How can a small helical protein grip a surface that mixes greasy side chains, charged groups and exposed backbone? It has to cover the nonpolar patches without crowding them, while giving the polar groups partners as good as the water they lose. The surface here belongs to a putative pre-16S rRNA nuclease from the Terrabacteria group, and the binder is a 63-residue minibinder that approaches it with two helices.

Target sequence: MSARGRVLALDPGSKRIGMAVSDETRTIASPLRVFTRRTGGLREAVAAVQRAIADTDAVEVVVGYPLTLDGEVGTQARNAAAFAEALRAHVQVPVVLHDERLSSFEAEQMMDEARVRKADRESRLDAVAASLILRSYLDAGEAAG

Starting binder: MSEIEILKELRREAFLKALEYMDEYEKREEDDGDDGEEIKKKIPPAFQLYELVNKRLKRLLAQ

Structure prediction before any mutation:
């Protein structure tokens, strides 16, 4: 497989943003970091994503779009869409929404299986959830290709 | 140990290594001393290993 450039995936929350990154061939989806908002402001969050893009040379950003279990757009999905629109105004790479449900639940299961103490999860859980979003996105792209 | 028990431990170790990468990434952000290309060189495929082992384990448990 030829290089297609890295994808940066985001799980944006009100207090924390989980981030994950792929390799250049889009084969590996790895947790990257959790950014904890100090002020909760949008500008602070956009700046953190800009730094992550620069650090990873990402050529595409994927934002998790957390629909309800019924497939409807709730508050979390609306917030994710607003965040994606703000990113588009401030970054030079495509920003896409990717339908996801249950990524946080699955991330909790992975933490349980690894026996990660609950006190140690805050700095990691959202990044693991972002990696599951990224894996889902990459798998959908492989099926199309 | 059985193959399943070995794979469960390997899965856990691979997952924990991916979490260690995150800790290293956060340290680089705090230090300001990074040398340009370092972040690209330090992204290991630990989570790919987790995914491969987990896939194998799930196939074995489904038999």

Every structure and every change in binding described here comes from computation, not from measurement. All replacements are in the binder, and each mutant is made from and compared with the working design, the best one so far.

What does R12D/F47H do? Binder R12, in helix 1, lies against target A114 and R115 and hydrogen-bonds to the A114 backbone, while F47, in helix 2, covers target A29, S30, P31 and M110. The mutant is strongly disfavored by the calculation, which finds no reliable binding arrangement. Lost reach at position 12 or added polarity at 47 could be responsible.

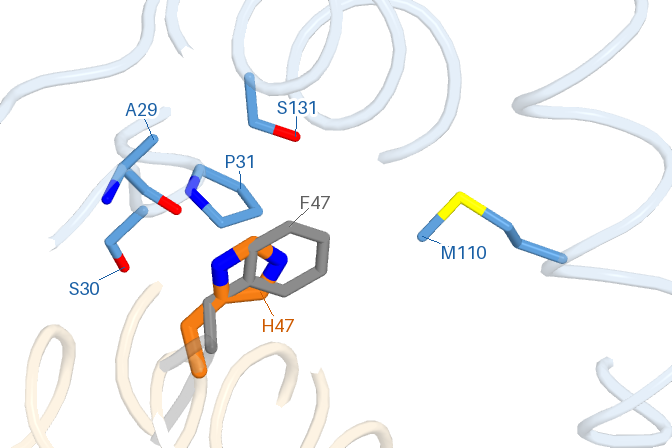
F47H, overlaid on the starting pose near target A29, S30, P31 and M110, with the old side chain gray, the new one orange and target residues blue. Each close-up shows one of several predicted models, with close polar atoms joined by dashes; some don't hold up in repeat predictions, and the text doesn't count them.

How does R11N fare, given that binder R11 forms a salt bridge with target E113? It is predicted to diminish binding sharply, and the complex cannot be modelled with confidence. Asparagine is shorter and neutral, so it presumably cannot sustain that pairing.

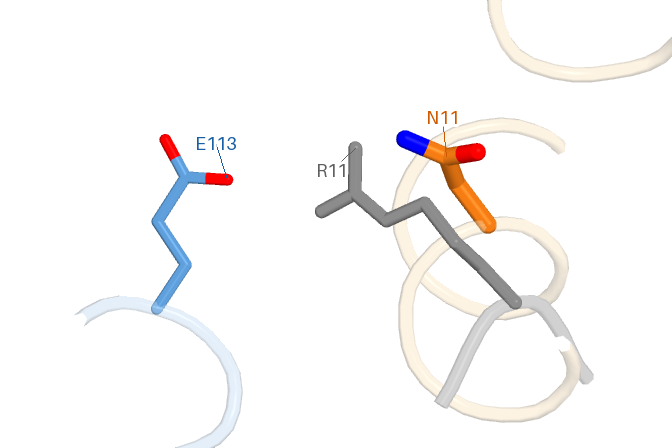
R11N beside target E113.

Binder L19 rests against target R124. What follows from L19S? The calculation strongly disfavors it and settles on no dependable pose. An arginine's stem is nonpolar, and a small, polar serine probably leaves it uncovered.

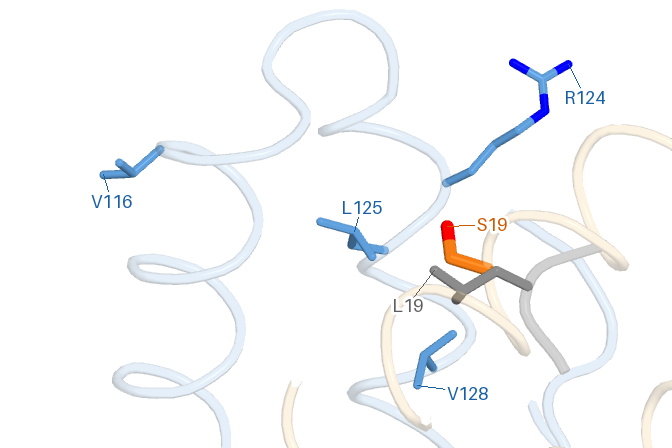
L19S near target V116, R124 and V128.

What about A18W, at a helix 1 position that only grazes target P31? This is heavily disfavored, with no trustworthy placement of the binder. There is probably too little room between helix and target for an indole ring.

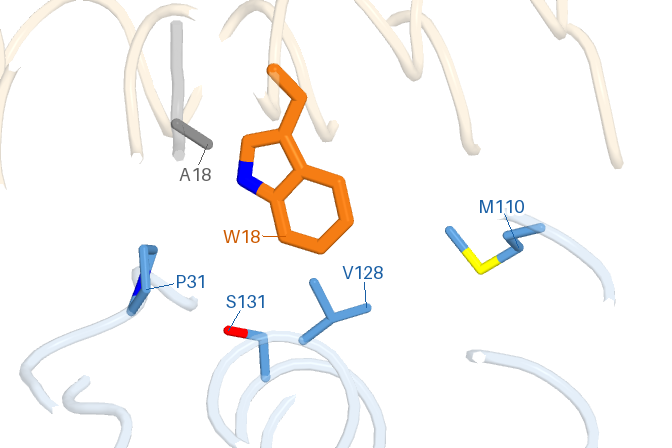
A18W near target P31, M110 and V128.

How does L19F change matters where leucine meets target R124? Predicted binding falls steeply, and the pose is uncertain. Since serine also fares badly, the position seems to require leucine's size and shape as well as its nonpolar character.

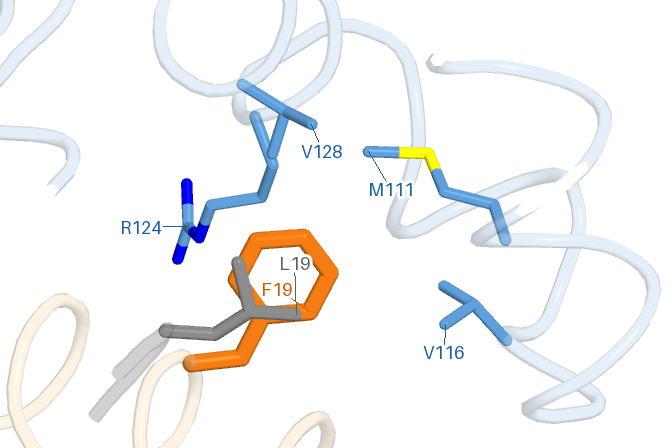
L19F near target M111, V116 and R124.

Binder M22 nestles among target P31, L32, R33, R124 and A127, and E51 forms a salt bridge with target R135. What comes of M22F/E51D? The pair is strongly disfavored and yields no convincing complex. A rigid ring may not fit where methionine bends, or aspartate may fall short of the arginine.

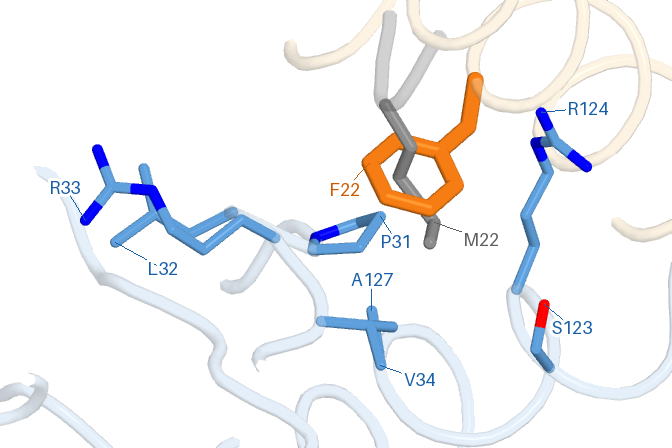
M22F among target P31, L32, R33, R124 and A127.

What happens with E26T/P44G, where binder E26 brushes target R33 and V34, and P44 brushes target S30? The mutant is predicted to boost binding and becomes the working design. T26 only skims target R33, and G44 target I28 and S30, but binder K40 gains a hydrogen bond to the backbone of target D55. The helices may settle a little differently, though neither replacement can be credited alone.

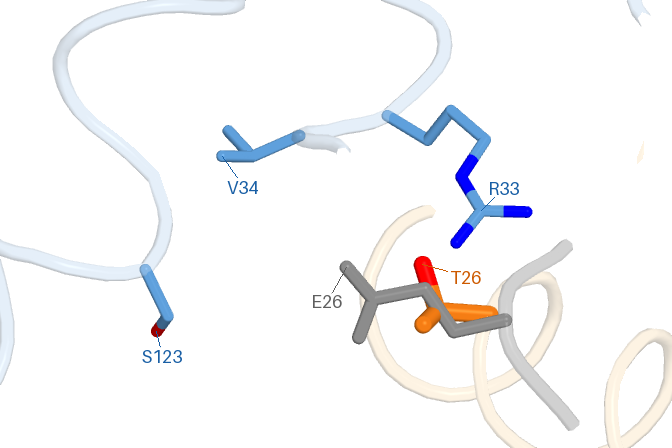
E26T near target R33 and V34.

Binder M22 now contacts target L32, R33, R124 and A127, with T26 just reaching target R33. How does M22I/T26E compare? It is strongly disfavored, and no reliable pose emerges. The starting design docks with E26, so suspicion falls on the branched isoleucine, although it is not tested alone.

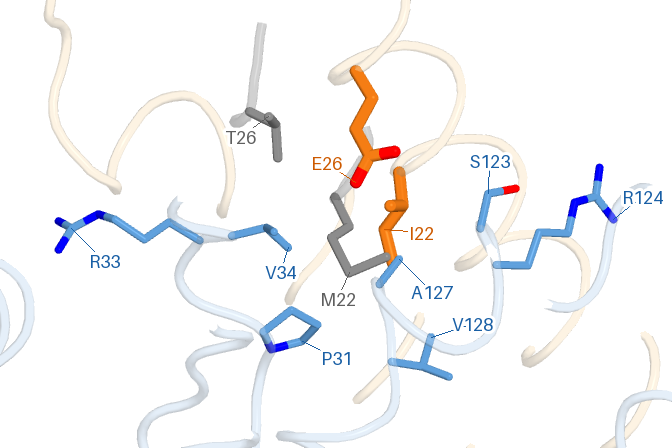
M22I/T26E near target P31, R33, R124 and A127.

What is the effect of D23K/Y50M, given that binder D23 forms a salt bridge with target R124 and Y50 leans on target M110? It is predicted to diminish binding greatly. M50 still meets target M110, but K23 hardly reaches R124 and the binder shifts. Despite new contacts elsewhere, binder R12 loses its backbone hydrogen bond and M22 leaves target L32 and R33. Turning charge attraction into repulsion is a plausible cause, with a contribution from Y50M possible.

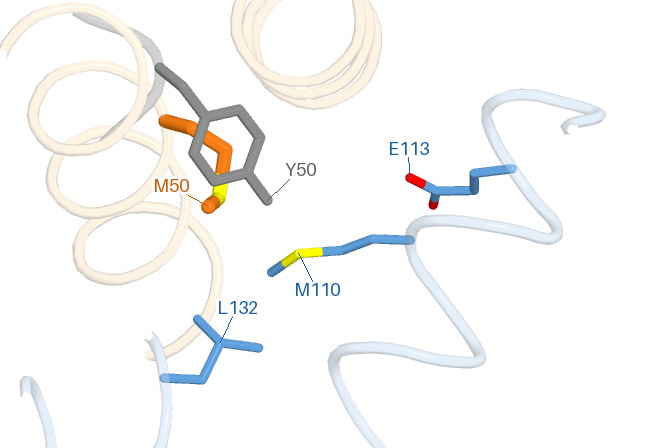
Y50M near target M110 and E113.

Binder E29 forms a salt bridge with target R33 but also sits near target D55, while E37 has no lasting target contact. Where does E29Q/E37K lead? The calculation favors it, and both replacements enter the working design. Q29 stays against target R33 and hydrogen-bonds to D55, so the neutral amide probably relieves repulsion between the acids. K37 makes no steady contact, but its altered charge could also matter.

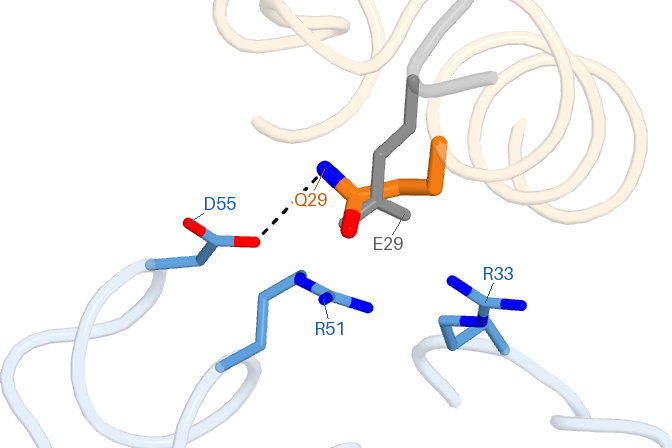
E29Q near target R33, R51 and D55.

What does Y25F do to a binder ring that lies on target L32 and R33? It is strongly disfavored. The ring keeps those contacts, while binder D23 loosens against target R124, I43 leaves target L32, and L16 gains target A114. The hydroxyl evidently matters, but these changes do not clearly explain why.

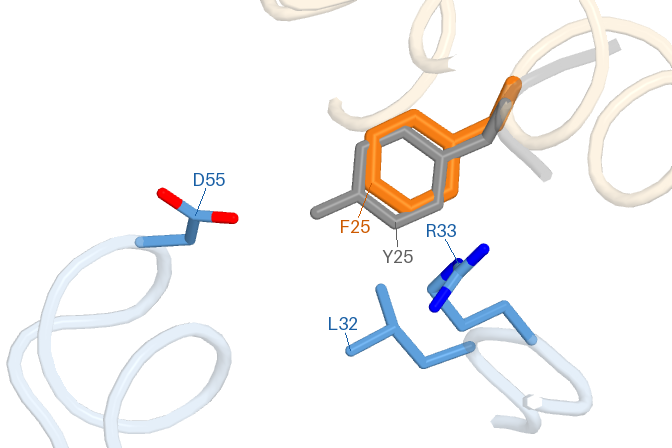
Y25F near target L32, R33 and D55.

Binder F15 sits among target M110, M111, A114 and V128, and L19 now meets target M111 and R124. What of F15Y/L19N? Predicted binding is greatly diminished, with no dependable complex. Both replacements bring polar groups into largely nonpolar contacts, and either could be costly.

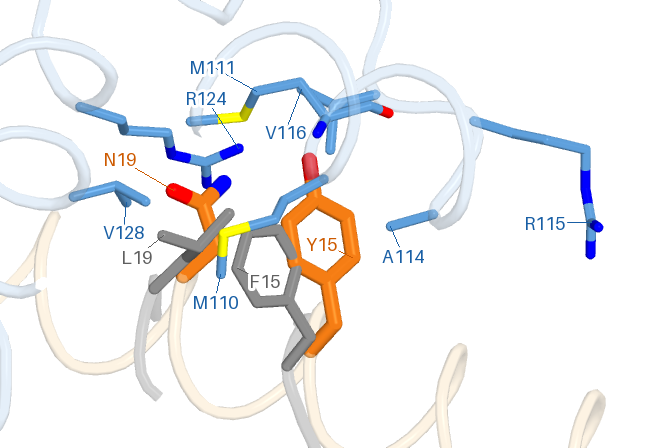
F15Y/L19N, overlaid on the working design's pose near target M110, M111, A114, R124 and V128.

How does Y25G/I43L turn out, with binder Y25 on target L32 and R33, and I43 on target P31 and L32? The calculation strongly disfavors it. G25 has no steady contact, L43 touches only lightly, and binder K40 loses its hydrogen bond and approaches the like-charged target R33. Removing the tyrosine probably uncovers the target strand, and glycine may also loosen the helix, though I43L could share the blame.

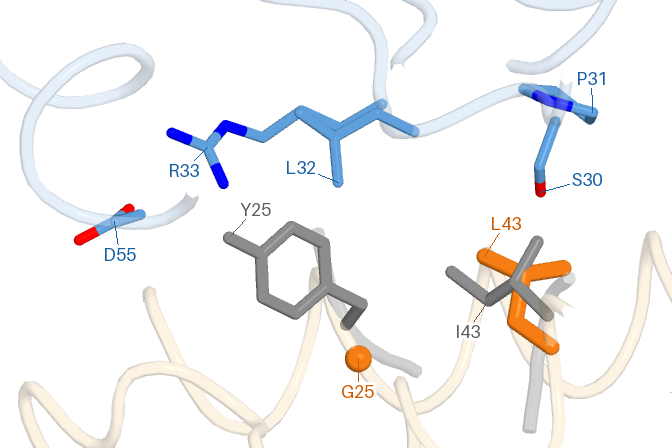
Y25G/I43L near target P31, L32 and R33.

What results from F15V, at the binder position facing target M110, M111, A114 and V128? It is predicted to diminish binding severely, leaving the pose unresolved. Valine is nonpolar but probably too small to fill the phenyl ring's space.

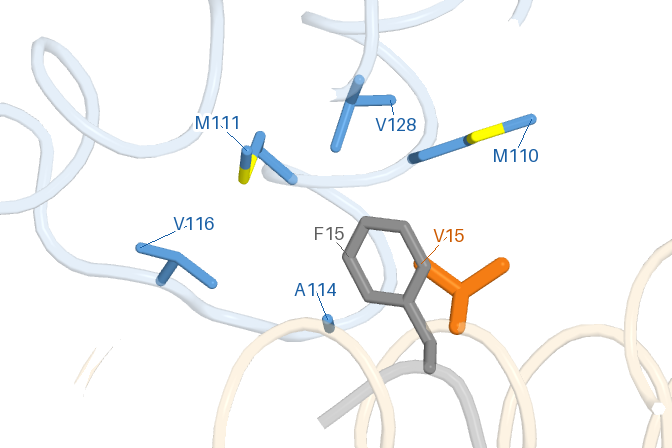
F15V near target M110, M111, A114 and V128.

Binder K41 has no steady target partner, and E51 pairs with target R135. What does K41D/E51L bring? Predicted binding is essentially unchanged, and the working design stays. D41 remains unengaged, L51 merely grazes target A29, and binder K40 loses its backbone hydrogen bond. The salt bridge to R135 appears dispensable, unless K41D offsets its loss.

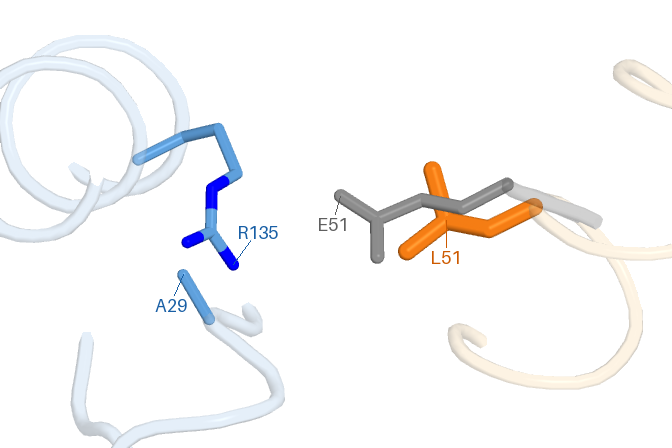
E51L near target A29 and R135.

What about L16F/G44T, where binder L16 skims target A114 and V116, and G44 skims target I28 and S30? The pair is heavily disfavored, without a credible pose. Both side chains grow, so crowding is possible at either position.

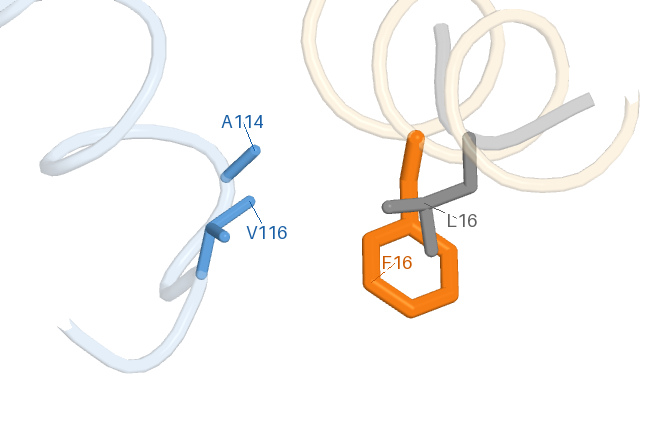
L16F near target A114 and V116.

Binder F47 now covers target S30, P31 and M110. How does F47W perform? It is predicted to boost binding and joins the working design. W47 keeps those contacts and adds a hydrogen bond to the backbone of target A29. The indole's combination of a broad face and an NH donor likely outweighs the contacts that binder F15 loses with target V128, and M22 with target L32 and R33.

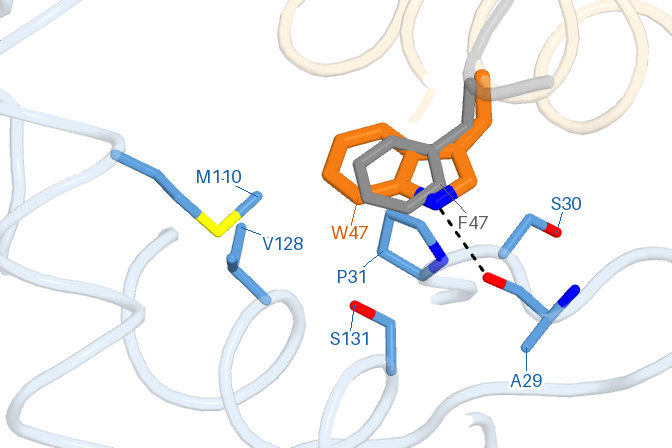
F47W near target A29, S30, P31 and M110.

What follows from R12H/G36K, with binder R12 against target A114 and R115, and G36 in a loop without steady contacts? The calculation disfavors it. H12 keeps the hydrogen bond to the A114 backbone but loses the close fit, and K36 gains a salt bridge with target D55. Among other rearrangements, binder T26 loses a hydrogen bond to the backbone of target V34. Arginine's long stem may matter, or the loop may prefer glycine.

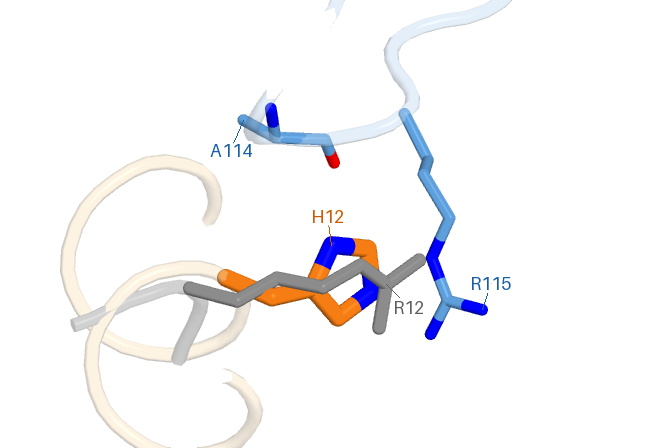
R12H beside target A114 and R115.

Binder E30 lightly touches target R33, V34 and T36, while W47 covers target S30, P31 and M110 and bonds to A29. What does E30Q/W47T do? It is predicted to diminish binding. Q30 has no steady contact, and T47 meets target I28 and S30 but gives up P31, M110 and the hydrogen bond. Losing the indole is the likelier cause, given the result for F47W alone.

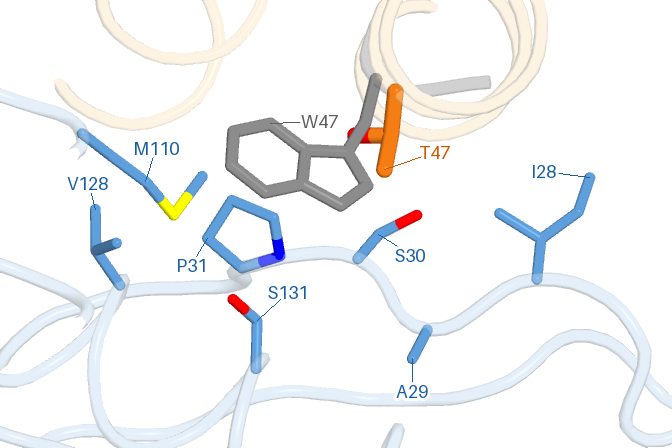
W47T near target I28, A29, S30, P31 and M110.

The best design overall carries E26T/E29Q/E37K/P44G/F47W. It is strongly favored over the start, and its interface is modelled with confidence.

Final binder: MSEIEILKELRREAFLKALEYMDEYTKRQEDDGDDGKEIKKKIGPAWQLYELVNKRLKRLLAQ

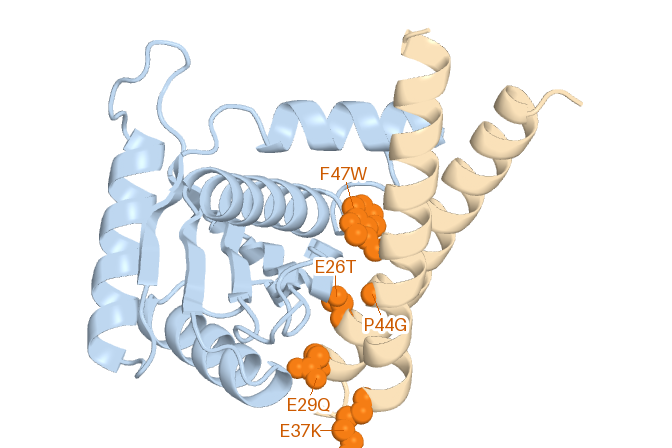
The final complex, with the target pale blue, the binder pale orange and the changed side chains as orange spheres.

The predictions favor a closely fitted nonpolar core: phenylalanine at binder position 15 against target M110, M111 and A114, leucine at 19 against target M111 and R124, and tyrosine at 25 over target L32 and R33. Position 18 should stay small, and tryptophan at 47 both covers the surface and bonds to the backbone of target A29. Around this core, binder R11 should keep its pairing with target E113.

Evidence from paired replacements more tentatively supports binder R12 along target A114, a flexible M22, D23 opposite target R124, T26 by the backbone of target V34, and a neutral Q29, which in the final model hydrogen-bonds to target R51. The predictions argue against shrinking the core side chains or making them polar, forcing rings into positions 18 and 19, and placing like charges opposite target R124 or D55.